Mutational analysis of a nanobody against an archaeal SWIM-type domain-containing protein

The binder covers a compact, largely greasy surface of the target, a SWIM-type domain-containing protein from Archaea. One helix supplies a phenylalanine, a methionine and a leucine; neighbouring strands add further apolar side chains; and the loops at the edge contribute exposed backbone and positive charge. The binder is a nanobody, whose three CDR loops and part of its framework lie against this surface. All structures and outcomes described here are computed at the modelled interface, not measured, and whether any of the designs really binds is unknown.

The target sequence is: MVESTQKLDEVVELIKLKQKLDAKELESYRKIFGERLDKAIESVKKKRVKKYVFKPSGIVRWIVVGKHKEHIILPEIRFCTCEDSFRQMLDGKRPLCYHLIAQKIAEAIGKYEVIEEKDEMYRFLSIDW
The starting nanobody, the first baseline, is: QVQLQESGGGLVQPGGSLRLSCIASGRTFGLESYGWFRQVPGKERTFVSGIFLRFGILYYVNSVKGRFTISRDRAKNTVYLQMNSLKPEDTAVYYCAAQDILEYERYWGQGTQVTVSS

A model of the two together, with the target as the first chain:
């Protein structure tokens, strides 16, 4: 079985180096990730990946704007709070939603919105997360 | 070893209410995700509601939004599903699930029958 984490790192590195995938590369990786790769690339292009930095605590929250909600990404453990990822995780699987892919691409190429906020605002902002 | 034990099922009339409980015991350290699934005979088990404890995020499928409420009593290590305005289509065996997100280990209860009928 192909290690999905390793294949994700490969495609992200290619995008970091080339800023895009050519048609052959895209077709090849689409066989592994399906439409999630296309959705992730589109999300990055539309600036839907956000990095909140809270002061003075230094807390960081990666947010990806989805169709109906914003979702928290915990990249260090490959977790997304979207419903699909939550359901799959509860079903004993290792989810890899397009939000996770988008955050990894966005971070690698520096294409994300940085939002600085005061720690006091965290509880108000997190209501929508 | 983690064990989940559901309770609170039964027979109710349409429009009635039930409260399901899921008590977790054993090595529950690291369990941050809990959920309820339901299964009708001959069909696949389907997700109903869930809670991600770290951020307090609640999940509901559309068919139960506004009628069901998931909650947690940390002191009792128990997750609840309050089911109001019950309909015949809510009839199913309800299963509790829990997940250790770091270990990708999932645990199931044995199920509790909910029957909504005149």
């Amino acid at each position: 079985m192909v290690e999905s984490t390793q294949k994700l790192d490969e495609v992200v590195e290619l995008i970091k180096l080339k800023q895009k995938l050519d048609a052959k590369e895209l077709e090849s990786y689409r066989k592994i990730f399906g439409e999630r790769l296309d959705k992730a690339i589109e999300s990055v292009k539309k600036k839907r990946v956000k990095k909140y930095v809270f002061k003075p605590s230094g807390i960081v929250r990666w947010i990806v704007v989805g169709k109906h909600k914003e979702h928290i990404i915990l990249p260090e453990i490959r977790f997304c709070t979207c419903e699909d990822s939550f359901r799959q995780m509860l079903d004993g699987k290792r989810p890899l939603c397009y939000h996770l892919i988008a955050q990894k691409i966005a971070e690698a190429i520096g294409k994300y919105e940085v939002i600085e906020e005061k720690d006091e605002m965290y509880r108000f902002l997190s209501i929508d997360w | 070893q983690v064990q989940l034990q559901e309770s609170g099922g039964g027979l109710v009339q349409p429009g009635g209410s039930l409260r399901l409980s899921c008590i977790a015991s054993g090595r529950t350290f690291g369990l941050e995700s809990y959920g309820w699934f339901r299964q009708v005979p001959g069909k696949e088990r389907t997700f109903v509601s869930g809670i991600f404890l770290r951020f307090g995020i609640l999940y509901y499928v559309n068919s139960v939004k506004g009628r069901f409420t998931i909650s947690r009593d940390r002191a009792k290590n128990t997750v609840y599903l309050q089911m109001n305005s019950l309909k015949p289509e809510d009839t199913a065996v309800y299963y509790c699930a829990a997940q250790d997100i770091l270990e990708y280990e999932r645990y199931w209860g044995q199920g509790t029958q909910v029957t909504v009928s005149s």

Numbering is sequential along each chain. In the starting model, binder residues F37, F47, F52 and Y59 gather around target helix residues F86 and L90, while F55 reaches target strand residues I72 and L74. In CDR3, Q99 hydrogen-bonds to the backbone of target M89 and L90, I101 and L102 cover target I77, and R106 forms a salt bridge with target D91. Each variant below is compared with the baseline current at that point.

1. The first variant carries G35A/F55Y. G35, in CDR1, lies near target L90 with little contact; F55, in CDR2, packs against target R61, I72, L74 and T81. The binder bearing G35A/F55Y is predicted to underperform the baseline by a wide margin, and the baseline stands. The model finds no reliable placement for either new side chain. Tyrosine brings a polar hydroxyl towards an apolar patch, a possible cause, but the pair leaves the contribution of G35A unresolved.

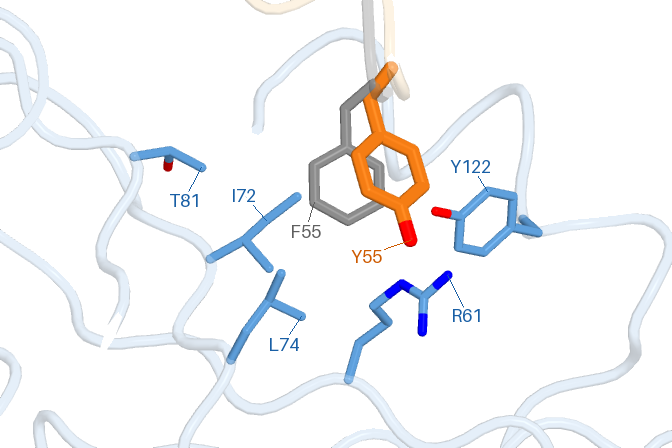
Close-up of F55Y laid onto the baseline pose, with the old side chain gray, the new one orange and target residues R61, I72, L74 and T81 blue. Throughout, dashed lines are the polar contacts of just the one model drawn; the description keeps to bonds found in a majority of the models.

2. The second variant carries Y34L in CDR1. Y34 sits at the margin of the interface, only grazing target F86 and L90. With Y34L, predicted binding deteriorates greatly versus the baseline, which is retained. The new leucine has no dependable modelled position. So slight a contact does not explain so large a loss.

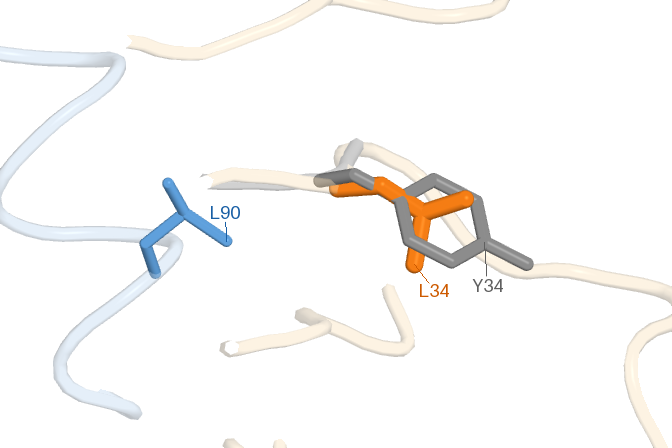
Close-up of Y34L laid onto the baseline pose, with target residue L90.

3. The third variant carries S33V/Y59R. S33, in CDR1, packs on target F86. Y59, in CDR2, packs on target T81, E83 and F86, and its side chain hydrogen-bonds to the backbone of T81. Under S33V/Y59R, predicted affinity for the target goes down sharply, and the baseline is unchanged. Neither replacement is placed with confidence. Arginine could in principle pair with the acidic E83, but it lacks the aromatic ring that tyrosine sets against F86, which may matter more; the two mutations are not separated.

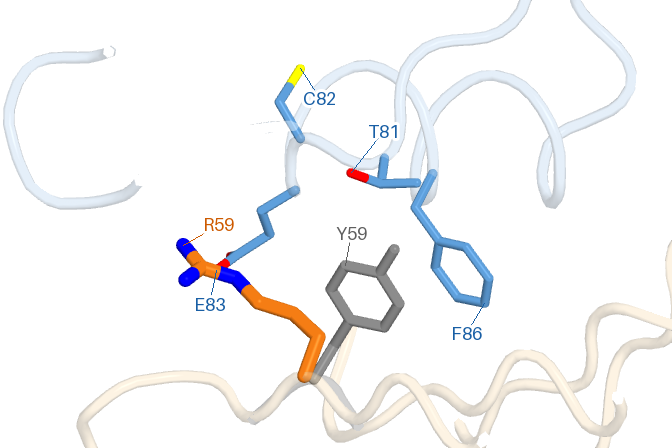
Close-up of Y59R laid onto the baseline pose, with target residues T81, C82, E83 and F86.

4. The fourth variant carries S33Y/F55V. Here S33 again faces target F86, and F55 again fills the space beside target R61, I72, L74 and T81. The S33Y/F55V variant is likely to bind the target far less avidly than the baseline, which is kept. No trustworthy contacts emerge at either position. Valine remains apolar but is much smaller than phenylalanine, so it may cover the strand residues poorly; equally, the bulky tyrosine at position 33 may be at fault.

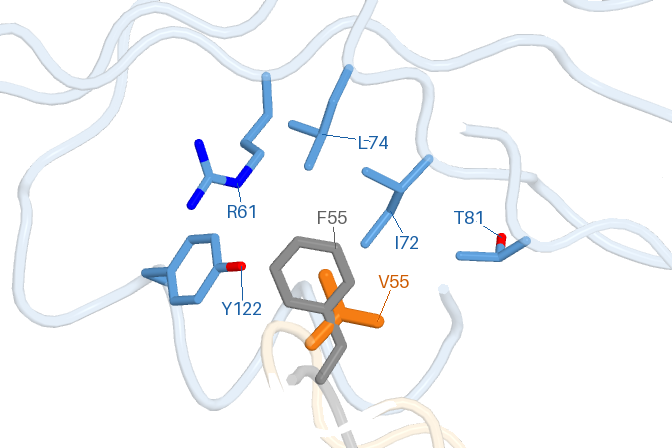
Close-up of F55V, with target residues R61, I72, L74 and T81.

5. The fifth variant carries S33A alone, replacing the small polar residue that packs on target F86. If S33A is made, the binder is predicted to bind the target better, and the mutation is carried forward into a new baseline. A33 keeps F86 and adds target M89, although Q99 loses its hydrogen bond to the M89 backbone. A small apolar side chain probably suits these two apolar neighbours better than a hydroxyl does.

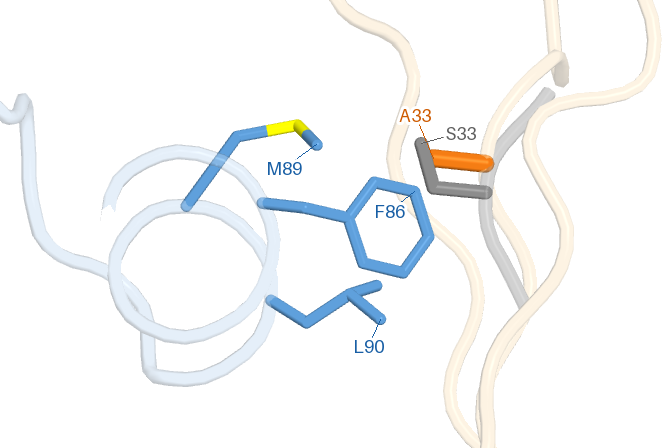
Close-up of S33A, with target residues F86, M89 and L90.

6. The sixth variant carries I101V in CDR3. In the current baseline, I101 packs on target I77 and M89. If I101V is engineered into this binder, the target is expected to find it an essentially unchanged partner, and the baseline stays as it is. V101 touches the same two residues. Elsewhere, binder R54 gains a salt bridge with target E76 and packs on L74, while F52 loses T81. Valine is similar enough to isoleucine in shape and polarity to make this neutrality plausible.

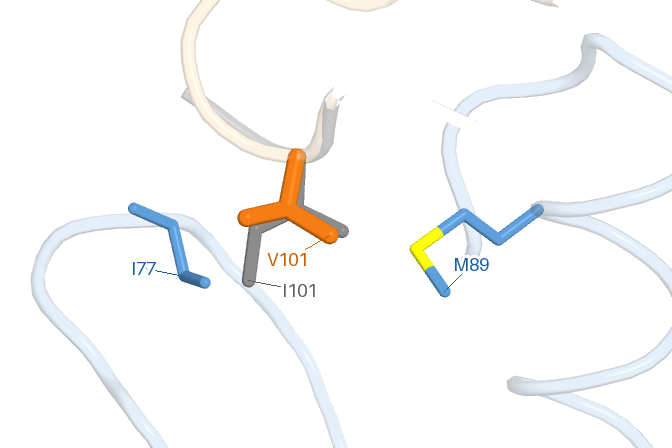
Close-up of I101V, with target residues I77 and M89.

7. The seventh variant carries Y34L/Q99Y. Y34 still only grazes target F86 and L90, and Q99, in CDR3, now packs on target M89 alone. The binder bearing Y34L/Q99Y is predicted to outperform the baseline, and both mutations are carried forward. L34 touches as little as before, whereas Y99 packs on M89, G92 and K93 and hydrogen-bonds to the K93 backbone. These contacts may outweigh the loss of the salt bridge between binder R106 and target D91. The credit cannot be divided, though Y34L fared badly when made alone in the starting design.

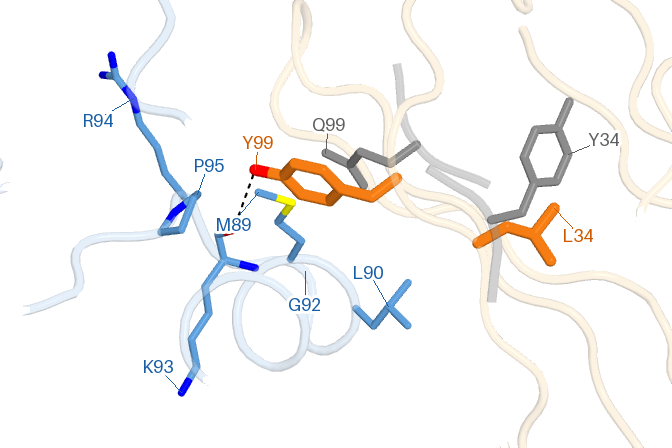
Close-up of Q99Y and Y34L, with target residues M89, L90, G92 and K93.

8. The eighth variant carries Y99N, replacing the tyrosine that packs on target M89, G92 and K93 and hydrogen-bonds to the K93 backbone. With Y99N, predicted binding holds steady versus the baseline, which is not replaced. N99 packs on M89 and L90 instead, and its side chain hydrogen-bonds to the M89 backbone. One polar contact has been exchanged for another, which may explain the balance.

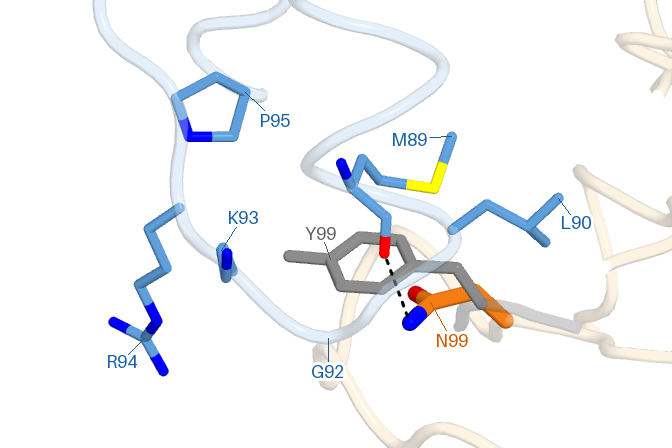
Close-up of Y99N, with target residues M89, L90, G92 and K93.

9. The ninth variant carries A97T at the start of CDR3, where A97 makes only marginal contact with target L90. Under A97T, predicted affinity for the target goes up, and the mutation joins the baseline. T97 now packs properly on L90, and L102 regains target I77, while I101 gives up M89 and R106 gives up D91. The larger side chain probably fills space beside L90 that alanine leaves open.

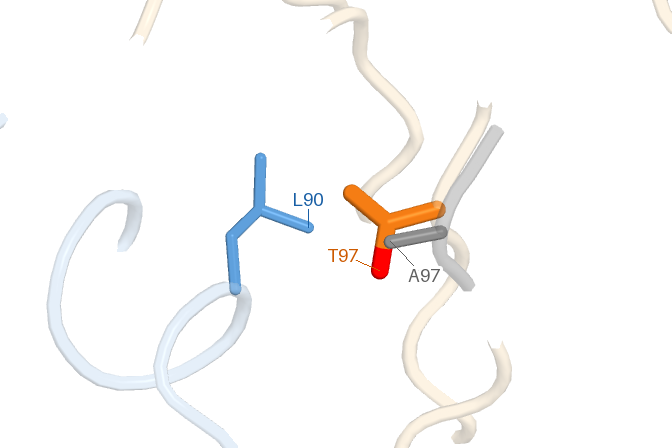
Close-up of A97T, with target residue L90.

10. The tenth variant carries G35R/Y99K. G35 lies close to target L90 with little contact, and Y99 packs on target M89, G92 and K93 with its hydrogen bond to the K93 backbone. The G35R/Y99K variant is likely to bind the target far less avidly than the baseline, which remains in place. Neither new side chain can be positioned reliably. Both mutations add positive charge, and a lysine near the target's own K93 would be expected to meet repulsion, but the separate effects are unknown.

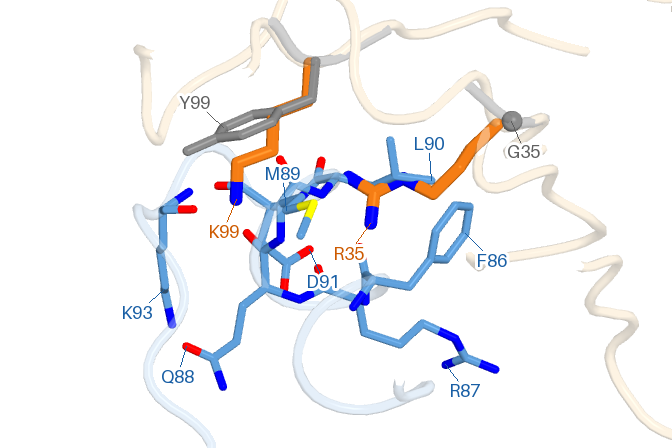
Close-up of Y99K and G35R laid onto the baseline pose, with target residues M89, L90, D91 and K93.

11. The eleventh variant carries Y99F, which removes only the hydroxyl from the tyrosine that contacts target M89, G92 and K93. If Y99F is made, the binder is predicted to bind the target much worse, and the baseline is retained. F99 still packs on M89 and G92 but loses K93 along with the backbone hydrogen bond, and L102 loses I77. The aromatic ring alone therefore seems insufficient here; an unmet need for a polar group is the likely reason.

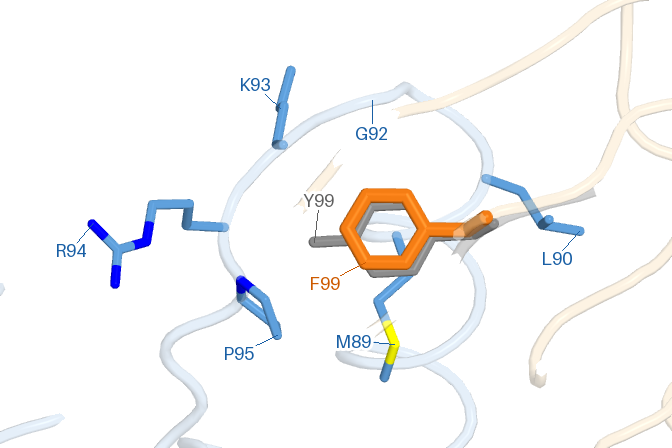
Close-up of Y99F, with target residues M89, L90, G92 and K93.

12. The twelfth variant carries I57L in CDR2, where I57 packs on target T81. If I57L is engineered into this binder, the target is predicted to find it much the same partner, and the baseline does not change. L57 also packs on T81. The two side chains are equal in size and equally apolar, which fits the result.

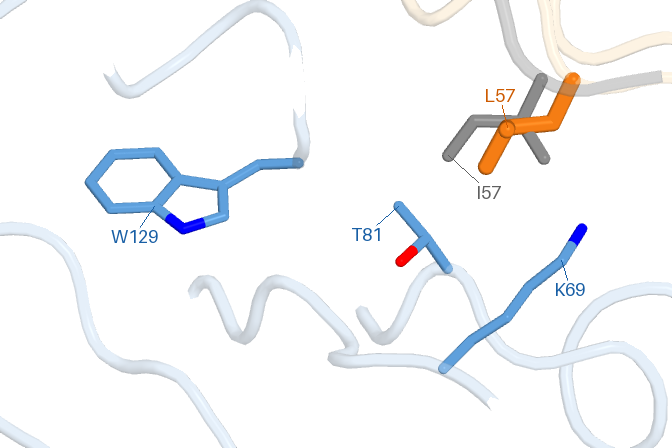
Close-up of I57L, with target residues K69, T81 and W129.

13. The thirteenth variant carries I51V in CDR2, at a position that scarcely meets target F86. The binder bearing I51V is predicted to perform like the baseline, which is kept. V51 has the same faint contact. Trimming one carbon from an apolar side chain at the margin probably costs little.

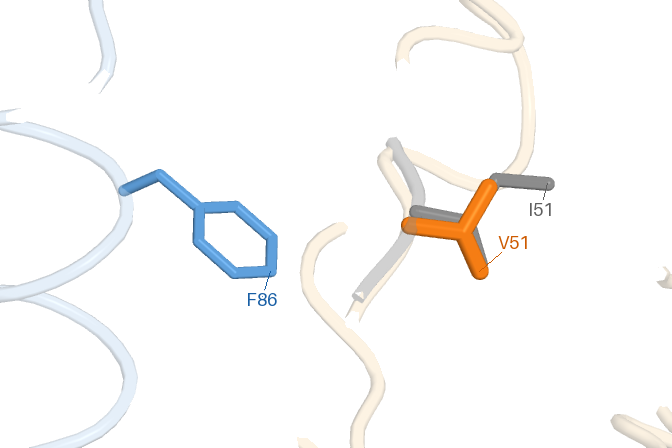
Close-up of I51V, with target residue F86.

14. The fourteenth variant carries A33P/Y99N. A33 packs on target F86 and M89, and Y99 on M89, G92 and K93, with its hydrogen bond to the K93 backbone. With A33P/Y99N, predicted binding deteriorates severely versus the baseline, which stands. P33 adds target L90 and R106 recovers its salt bridge with D91, but N99 keeps only M89, and both I101 and L102 lose I77. The absence of any hydrogen bond from N99 may contribute; the share due to proline is not isolated.

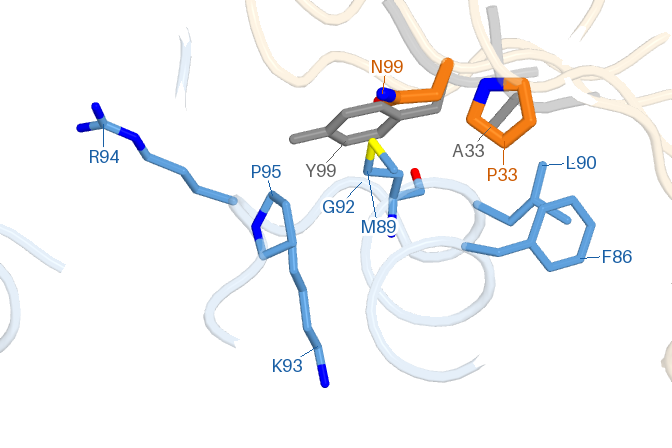
Close-up of Y99N and A33P, with target residues F86, M89, L90 and K93.

15. The fifteenth variant carries Y59D. Y59 packs on target E83 and F86 and hydrogen-bonds to the T81 backbone. Under Y59D, predicted affinity for the target falls steeply, and the mutation is not adopted. D59 still packs on F86 and gains a salt bridge with target R87, but it loses the T81 hydrogen bond and places its negative charge near that of E83. Like-charge repulsion is a plausible reason.

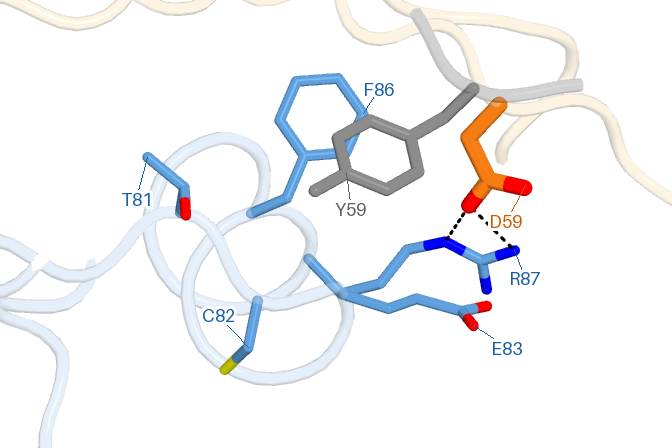
Close-up of Y59D, with target residues T81, E83, F86 and R87.

The best design overall is therefore the baseline set by the ninth variant, which carries S33A, Y34L, A97T and Q99Y and is predicted to bind far better than the starting nanobody.

Its sequence is: QVQLQESGGGLVQPGGSLRLSCIASGRTFGLEALGWFRQVPGKERTFVSGIFLRFGILYYVNSVKGRFTISRDRAKNTVYLQMNSLKPEDTAVYYCTAYDILEYERYWGQGTQVTVSS

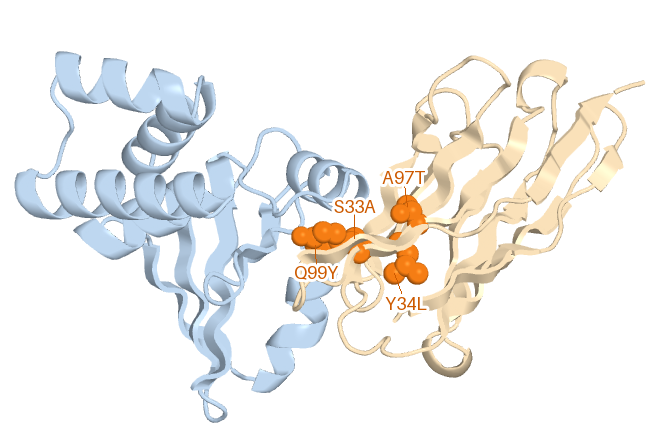
The whole final complex, with the target pale blue, the binder pale orange and the side chains that differ from the start shown as orange spheres.

The predictions favor a binder that covers the target's F86, M89 and L90 with apolar side chains and meets the exposed backbone at its edges with hydrogen bonds. At position 33, a small apolar alanine is favored over serine; valine, tyrosine and proline all appear in failed pairs, so their own effects remain uncertain. Position 97 gains from a threonine large enough to pack on L90. Position 99 appears to need a side chain that can hydrogen-bond to the backbone around M89 to K93: tyrosine does so, asparagine does so in one setting, and phenylalanine cannot.

Position 59 is best left as tyrosine, since aspartate fails alone and arginine fails alongside another change. Phenylalanine at 55 and glycine at 35 are also safest kept, although their replacements were tried only in pairs. Positions 51, 57 and 101 tolerate exchange between similar apolar residues. Leucine at 34 is acceptable only in the later background, for reasons the contacts do not reveal. F37, F47 and F52 contribute apolar cover throughout but were never varied, so their importance is inferred from contacts alone. What the predictions advise against is charge at position 59 and, more tentatively, added positive charge beside K93.